User: The target is a Roadblock/LAMTOR2 domain-containing protein from Chloroflexota.

Target sequence: MMDERPEGATRTGEPTLNRILREMNDEGHFKASVLVSTEGLPLSSASSPFDTETMAAMVALVKNTIQQAREHIGLDEIDEVSIVQGDKMRLICRYLVVGDEELILSVIAPPHQTYRRLTNRALREIKRVWRRIYVA

Starting minibinder: MGIAQHTVEALRIWREFKKEIKEHPQQARAIAEKYLRKAEALFERFMRESTDPEDKAAARQQFANFKKFLAIELEATLEELRRQ

Predicted starting complex, target first:
């Protein structure tokens, strides 16, 4: 009989980007999340009920909105863009810079779910993981 | 190789692709093929070296996304050339 291995229990201090997003989604009951570069490439995603084409459309929308706001309205330090549906589900996009990279954390939050604390924490964890890559 | 390093290397390859195809759209198909091969080589190396199933799944997802978005960018570039 094959022994059960506790492999997940011993991976301390080395969270993947996928794990950060998955844990954030679980705690916040978020429907999906993606971390994307401003160049349009998804880098990590978790718990997505949407197909890849839907995620690509969402990424393109956020990228274009940020670009247009900077170019035509002069908003240089955009922290958040959010879109609220009629049923109060929300697409929330948080902008971050780590090293030389500009990234966007996008989250689909169900109605009435708070998101600021959890996304702030995820952003800090992402920055920590990213900085370790450059030091190592 | 860890999955975080795979992610950074994939992003570097993507940035070089975006720069080159924008600067030389008349060579868009050749450029897309070149960068697809680079991304595939990175993915294959990672799959040979990694022993973590969760990391392998993440890398598989990243490579699949790379292929799809590269194709989208190629088609957008070819459409722009056709309009000129």

Reply: All structures and binding outcomes here are computed, not measured.

User: The first trial pairs L11Y with K68L. Binder L11, in helix 1, rests against target L43, E101 and W130; binder K68, in helix 3, touches target T52. Quick sanity check: predicted gain, loss, or wash?

Reply: A large loss, with no reliable bound structure. Tyrosine may be too bulky here, though either mutation could be responsible.

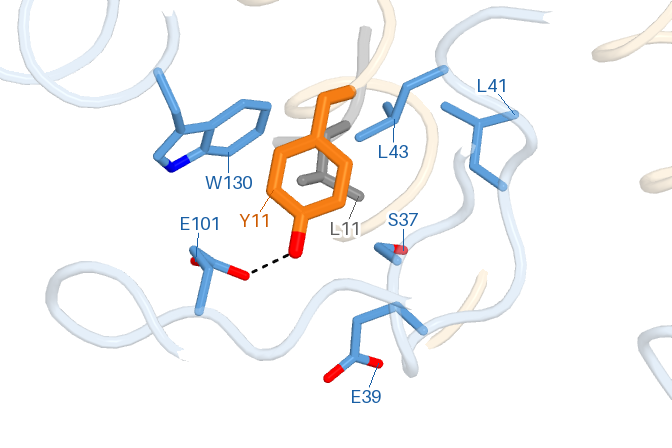
L11Y beside target L43, E101 and W130, with the old side chain gray, the new orange and target residues blue. Here and below, any dashes link polar atoms that lie close in one sampled model; the text follows the consensus of the predictions, so the two can differ.

User: Binder W14 contacts target E39 and L41, hydrogen-bonding to the E39 backbone. Binder F69 meets target P42, T52 and A56. Does the W14V, F69E variant lose predicted affinity?

Reply: Yes, heavily, and its placement becomes uncertain. Removing both rings and adding a charge probably costs hydrophobic contact.

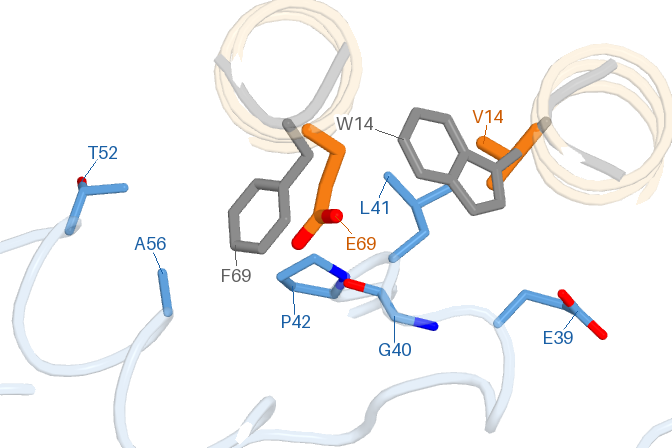
W14V and F69E, overlaid on the earlier pose, near target E39, L41, P42 and T52.

User: Relative to the working design, would L11E with K68M, at the sites facing target L43, E101, W130 and T52, be expected to raise or lower binding?

Reply: Lower it sharply, most likely. No dependable complex emerges. Glutamate could be repelled by target E101, but the binder's K68 is again lost too.

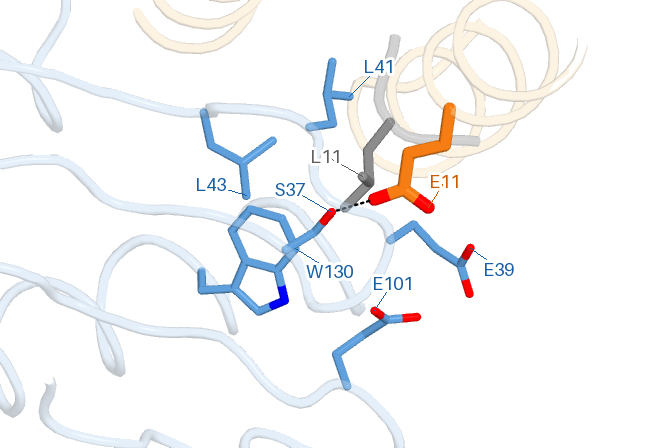
L11E among target L41, L43, E101 and W130.

User: D52H changes a binder loop residue with no lasting target contact. Predicted gain, loss, or wash?

Reply: A wash, so it is not kept. Histidine only grazes target R11, probably too lightly to matter.

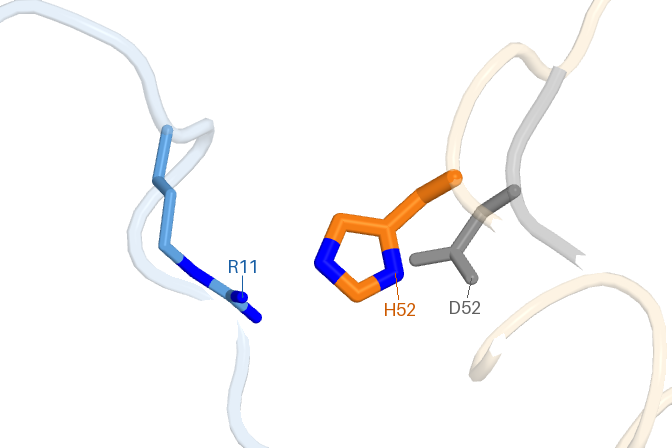
D52H near target R11.

User: Binder T7, in helix 1, sits against target L43 and W130. Does T7W lose modelled affinity?

Reply: Yes, modelled affinity is lost, and the binder cannot be placed confidently. Tryptophan likely overfills the space threonine occupies.

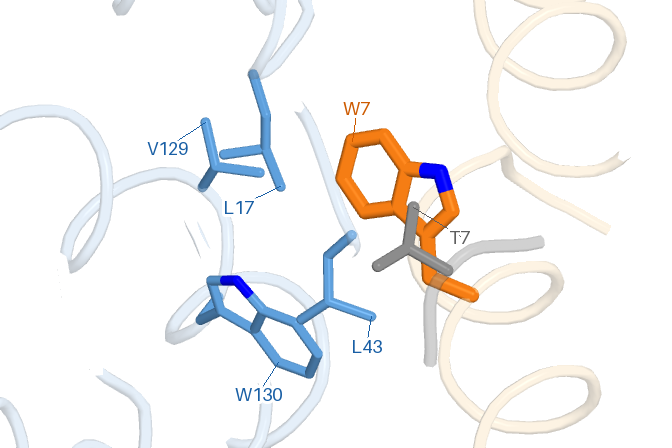
T7W with target L17, L43, V129 and W130.

User: Binder V8 touches target W130 and I133, while binder R29, in helix 2, has no regular target partner. Would V8R with R29E be expected to raise or lower binding?

Reply: Neither, most likely, and the working design stands. Binder R8 keeps target I133 and trades W130 for Y134, so its long hydrocarbon stem may stand in for valine.

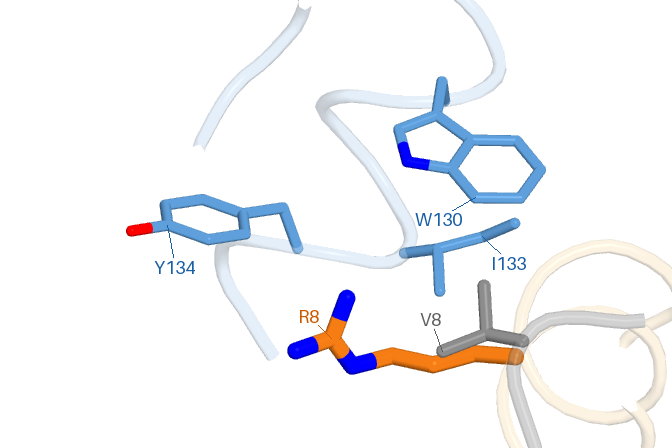
V8R beside target W130, I133 and Y134.

User: Binder A10 brushes target L41, and binder F66 leans on that same leucine. Quick check on A10W with F66V: predicted gain, loss, or wash?

Reply: A loss, with no clear binding arrangement. Tryptophan may crowd target L41, or valine may leave it less covered.

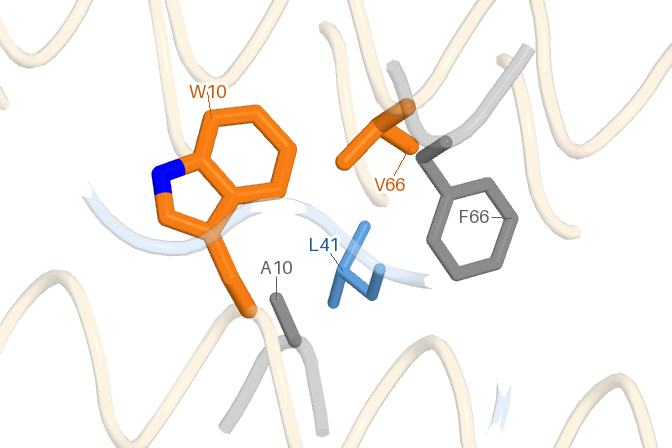
A10W and F66V around target L41.

User: F69A removes the binder ring lying against target P42, T52 and A56. Does this variant lose predicted affinity?

Reply: No, predicted affinity is preserved, though the mutation is not adopted. Alanine just skims target G40, L41 and P42, while binder L11 picks up target L41 and binder R15 packs against target E39. The ring seems dispensable, perhaps because helix 1 compensates.

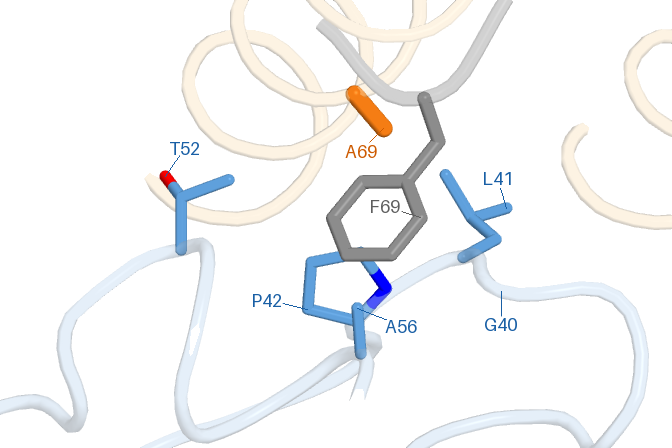
F69A with target G40, L41, P42, T52 and A56.

User: Binder A4 touches target I133, and binder W14 has its packing on target E39 and L41 plus its hydrogen bond. Would A4D with W14F be expected to raise or lower binding?

Reply: Raise it greatly, most likely, and both enter the working design. Binder D4 nestles against target T16, L17 and V129 and hydrogen-bonds to the L17 backbone. Aspartate suits the exposed backbone NH groups at the start of a helix, which may explain the gain. Binder F14 keeps the packing without the hydrogen bond. Neither mutation is tested alone.

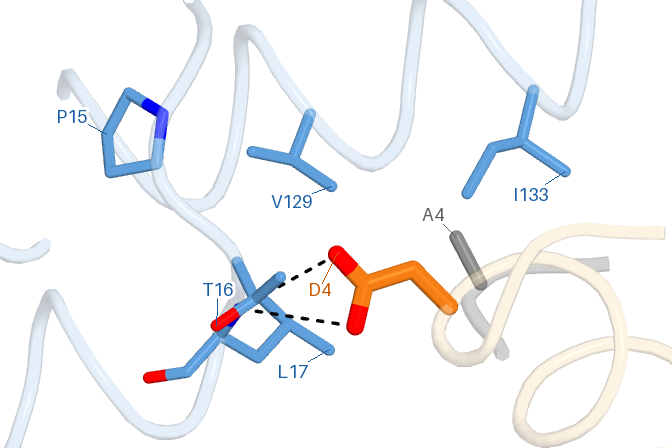
A4D among target T16, L17, V129 and I133.

User: D4L replaces that backbone-bonded aspartate, and F69L replaces the ring now spanning target G40, L41, P42, T52 and A56. Together, a predicted gain, loss, or wash?

Reply: A large loss. Binder L4 touches target L17 and I133 without the hydrogen bond, and binder L69 retains target L41 and T52. Since F69A is tolerated in the starting design, D4L is the likelier cause.

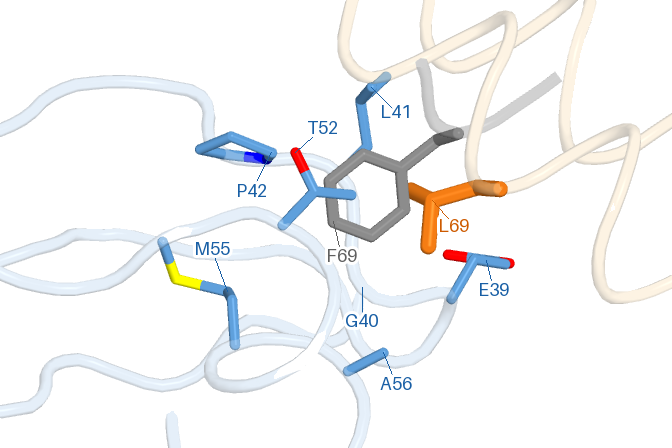
F69L beside target L41, P42, T52 and A56.

User: In helix 3, binder N65 rests on target P42, and binder F66 now only brushes target L41. Does the N65L, F66L variant lose computed affinity?

Reply: No, it stays about level, and neither is kept. The leucines reproduce the old contacts, suggesting some freedom at these positions.

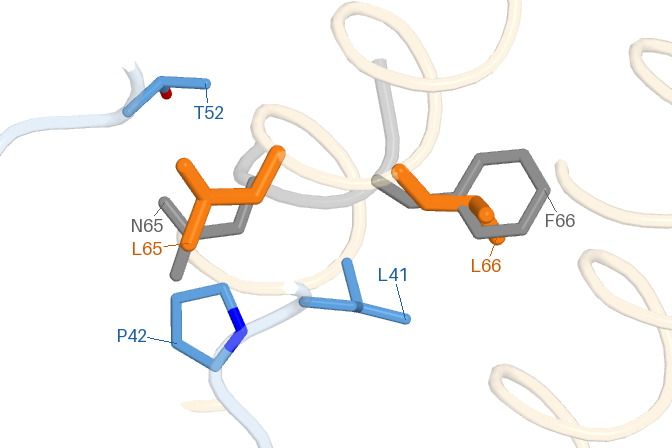
N65L and F66L with target L41, P42 and T52.

User: Binder Q62 hydrogen-bonds to the backbone of target L43, and binder F69 covers the patch around target L41 and T52. Would Q62N with F69M be expected to raise or lower binding?

Reply: Raise it, most likely, and both are carried forward. The binder's shorter N62 loses the bond, while its M69 lies against target G40, L41 and T52. Flexible methionine may fit this patch better, but the contacts do not clearly explain the gain or assign the credit.

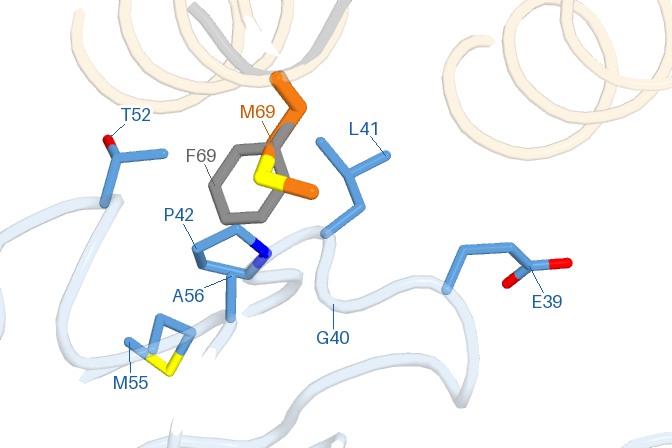
F69M near target G40, L41 and T52.

User: Binder R15, in helix 1, forms salt bridges with target E39 and E101. Quick sanity check on R15K: predicted gain, loss, or wash?

Reply: A gain, and it joins the working design. Lysine lies along both glutamates without the salt bridges and hydrogen-bonds to the backbone of target D100. Binder L11 gains contact with target L41 and E101, and binder K18 bonds to the target E39 backbone. The slimmer side chain may let the helix settle more snugly.

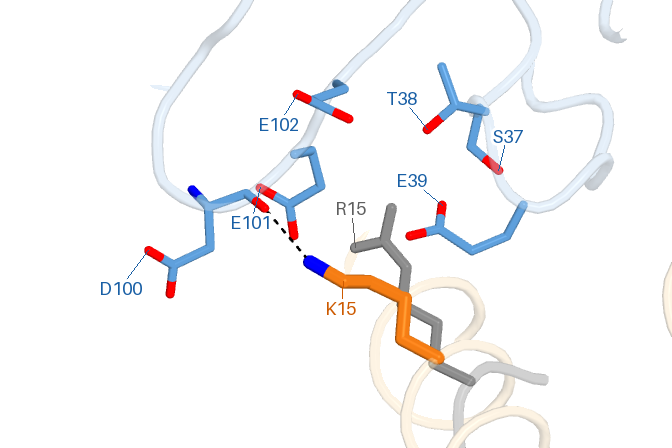
R15K among target E39, D100 and E101.

User: Binder A10 and R12 make only glancing contact with target L41 and Y134, respectively. Does the A10L, R12V variant lose predicted affinity?

Reply: No, it holds steady, and the working design is unchanged. Leucine grazes target L41 and valine grazes target E101, so both positions appear peripheral.

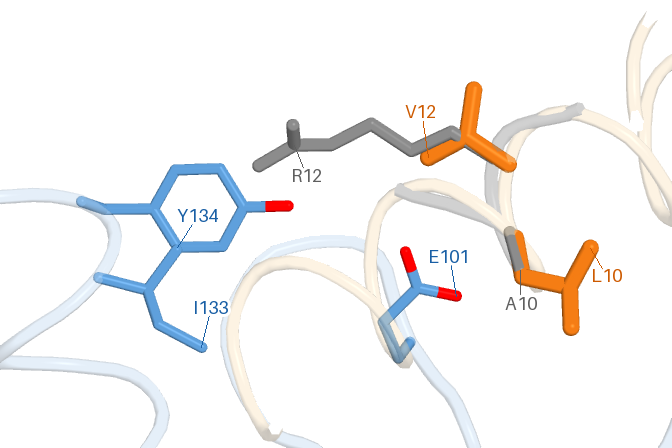
A10L and R12V with target E101, I133 and Y134.

User: Binder T7 contacts target L43, and binder M69 contacts target G40 and L41. Relative to the working design, would T7M with M69Y be expected to raise or lower binding?

Reply: Lower it substantially, most likely. Binder M7 still meets target L43, but binder Y69 shifts to target T52 and A56. Leaving the former patch may hurt, as may extra bulk at position 7, which would agree with T7W.

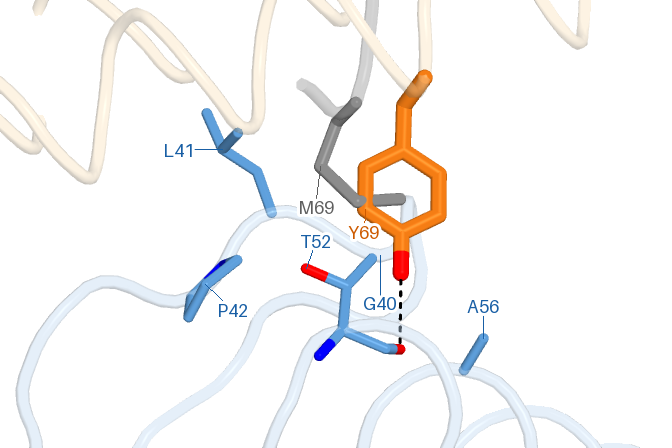
M69Y beside target G40, L41, T52 and A56.

User: Binder D4 bonds to the target L17 backbone, and binder Q5 touches target I133. D4N with Q5E: predicted gain, loss, or wash?

Reply: A wash, so neither is taken up. Asparagine keeps that bond and adds others to target E14 and the P15 backbone, while glutamate still touches target I133. Hydrogen bonding may therefore matter more than charge at position 4.

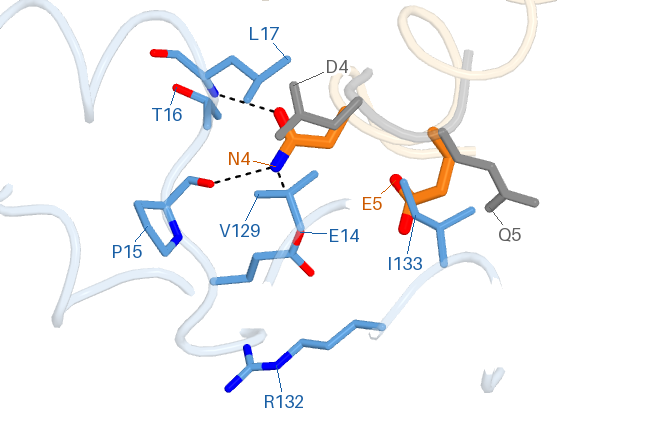
D4N and Q5E near target E14, P15, L17 and I133.

User: Which design comes out best overall?

Reply: The one carrying A4D, W14F, R15K, Q62N and F69M. It is predicted to bind far better than the start, with a confidently modelled interface.

Final sequence: MGIDQHTVEALRIFKEFKKEIKEHPQQARAIAEKYLRKAEALFERFMRESTDPEDKAAARQNFANFKKMLAIELEATLEELRRQ

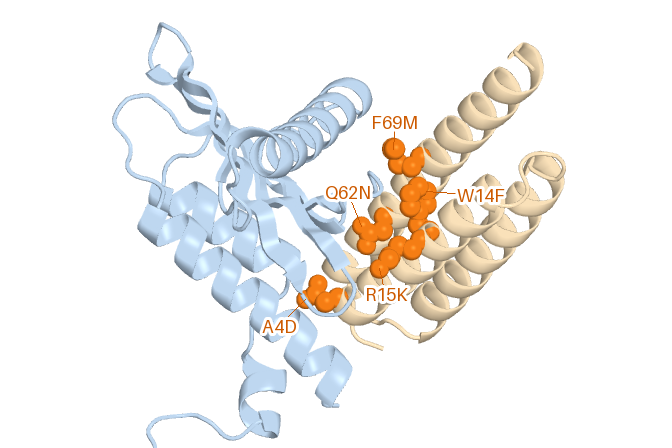
The whole final complex, target pale blue and binder pale orange, with side chains that differ from the start as orange spheres.

User: What does this target want from a binder?

Reply: The predictions favor an interface carried mainly by binder helix 1. Position 4 suits a short hydrogen-bond acceptor, aspartate or asparagine, facing the target L17 backbone. A compact T7, with V8 and L11, covers the target's hydrophobic L41, L43, W130 and I133. An aromatic ring at binder position 14 and lysines at 15 and 18 gather around target E39, with lysine preferred to arginine at 15.

Binder helix 3 adds support, with E54 pairing with target R22 and M69 lying on target G40 and L41. That methionine is favored together with asparagine at 62.

The predictions argue against bulk at binder position 7. Less certainly, because these mutations come in pairs, they also disfavor leucine at 4, tyrosine or glutamate at 11 or 69, valine at 14, and tryptophan at 10 with valine at 66.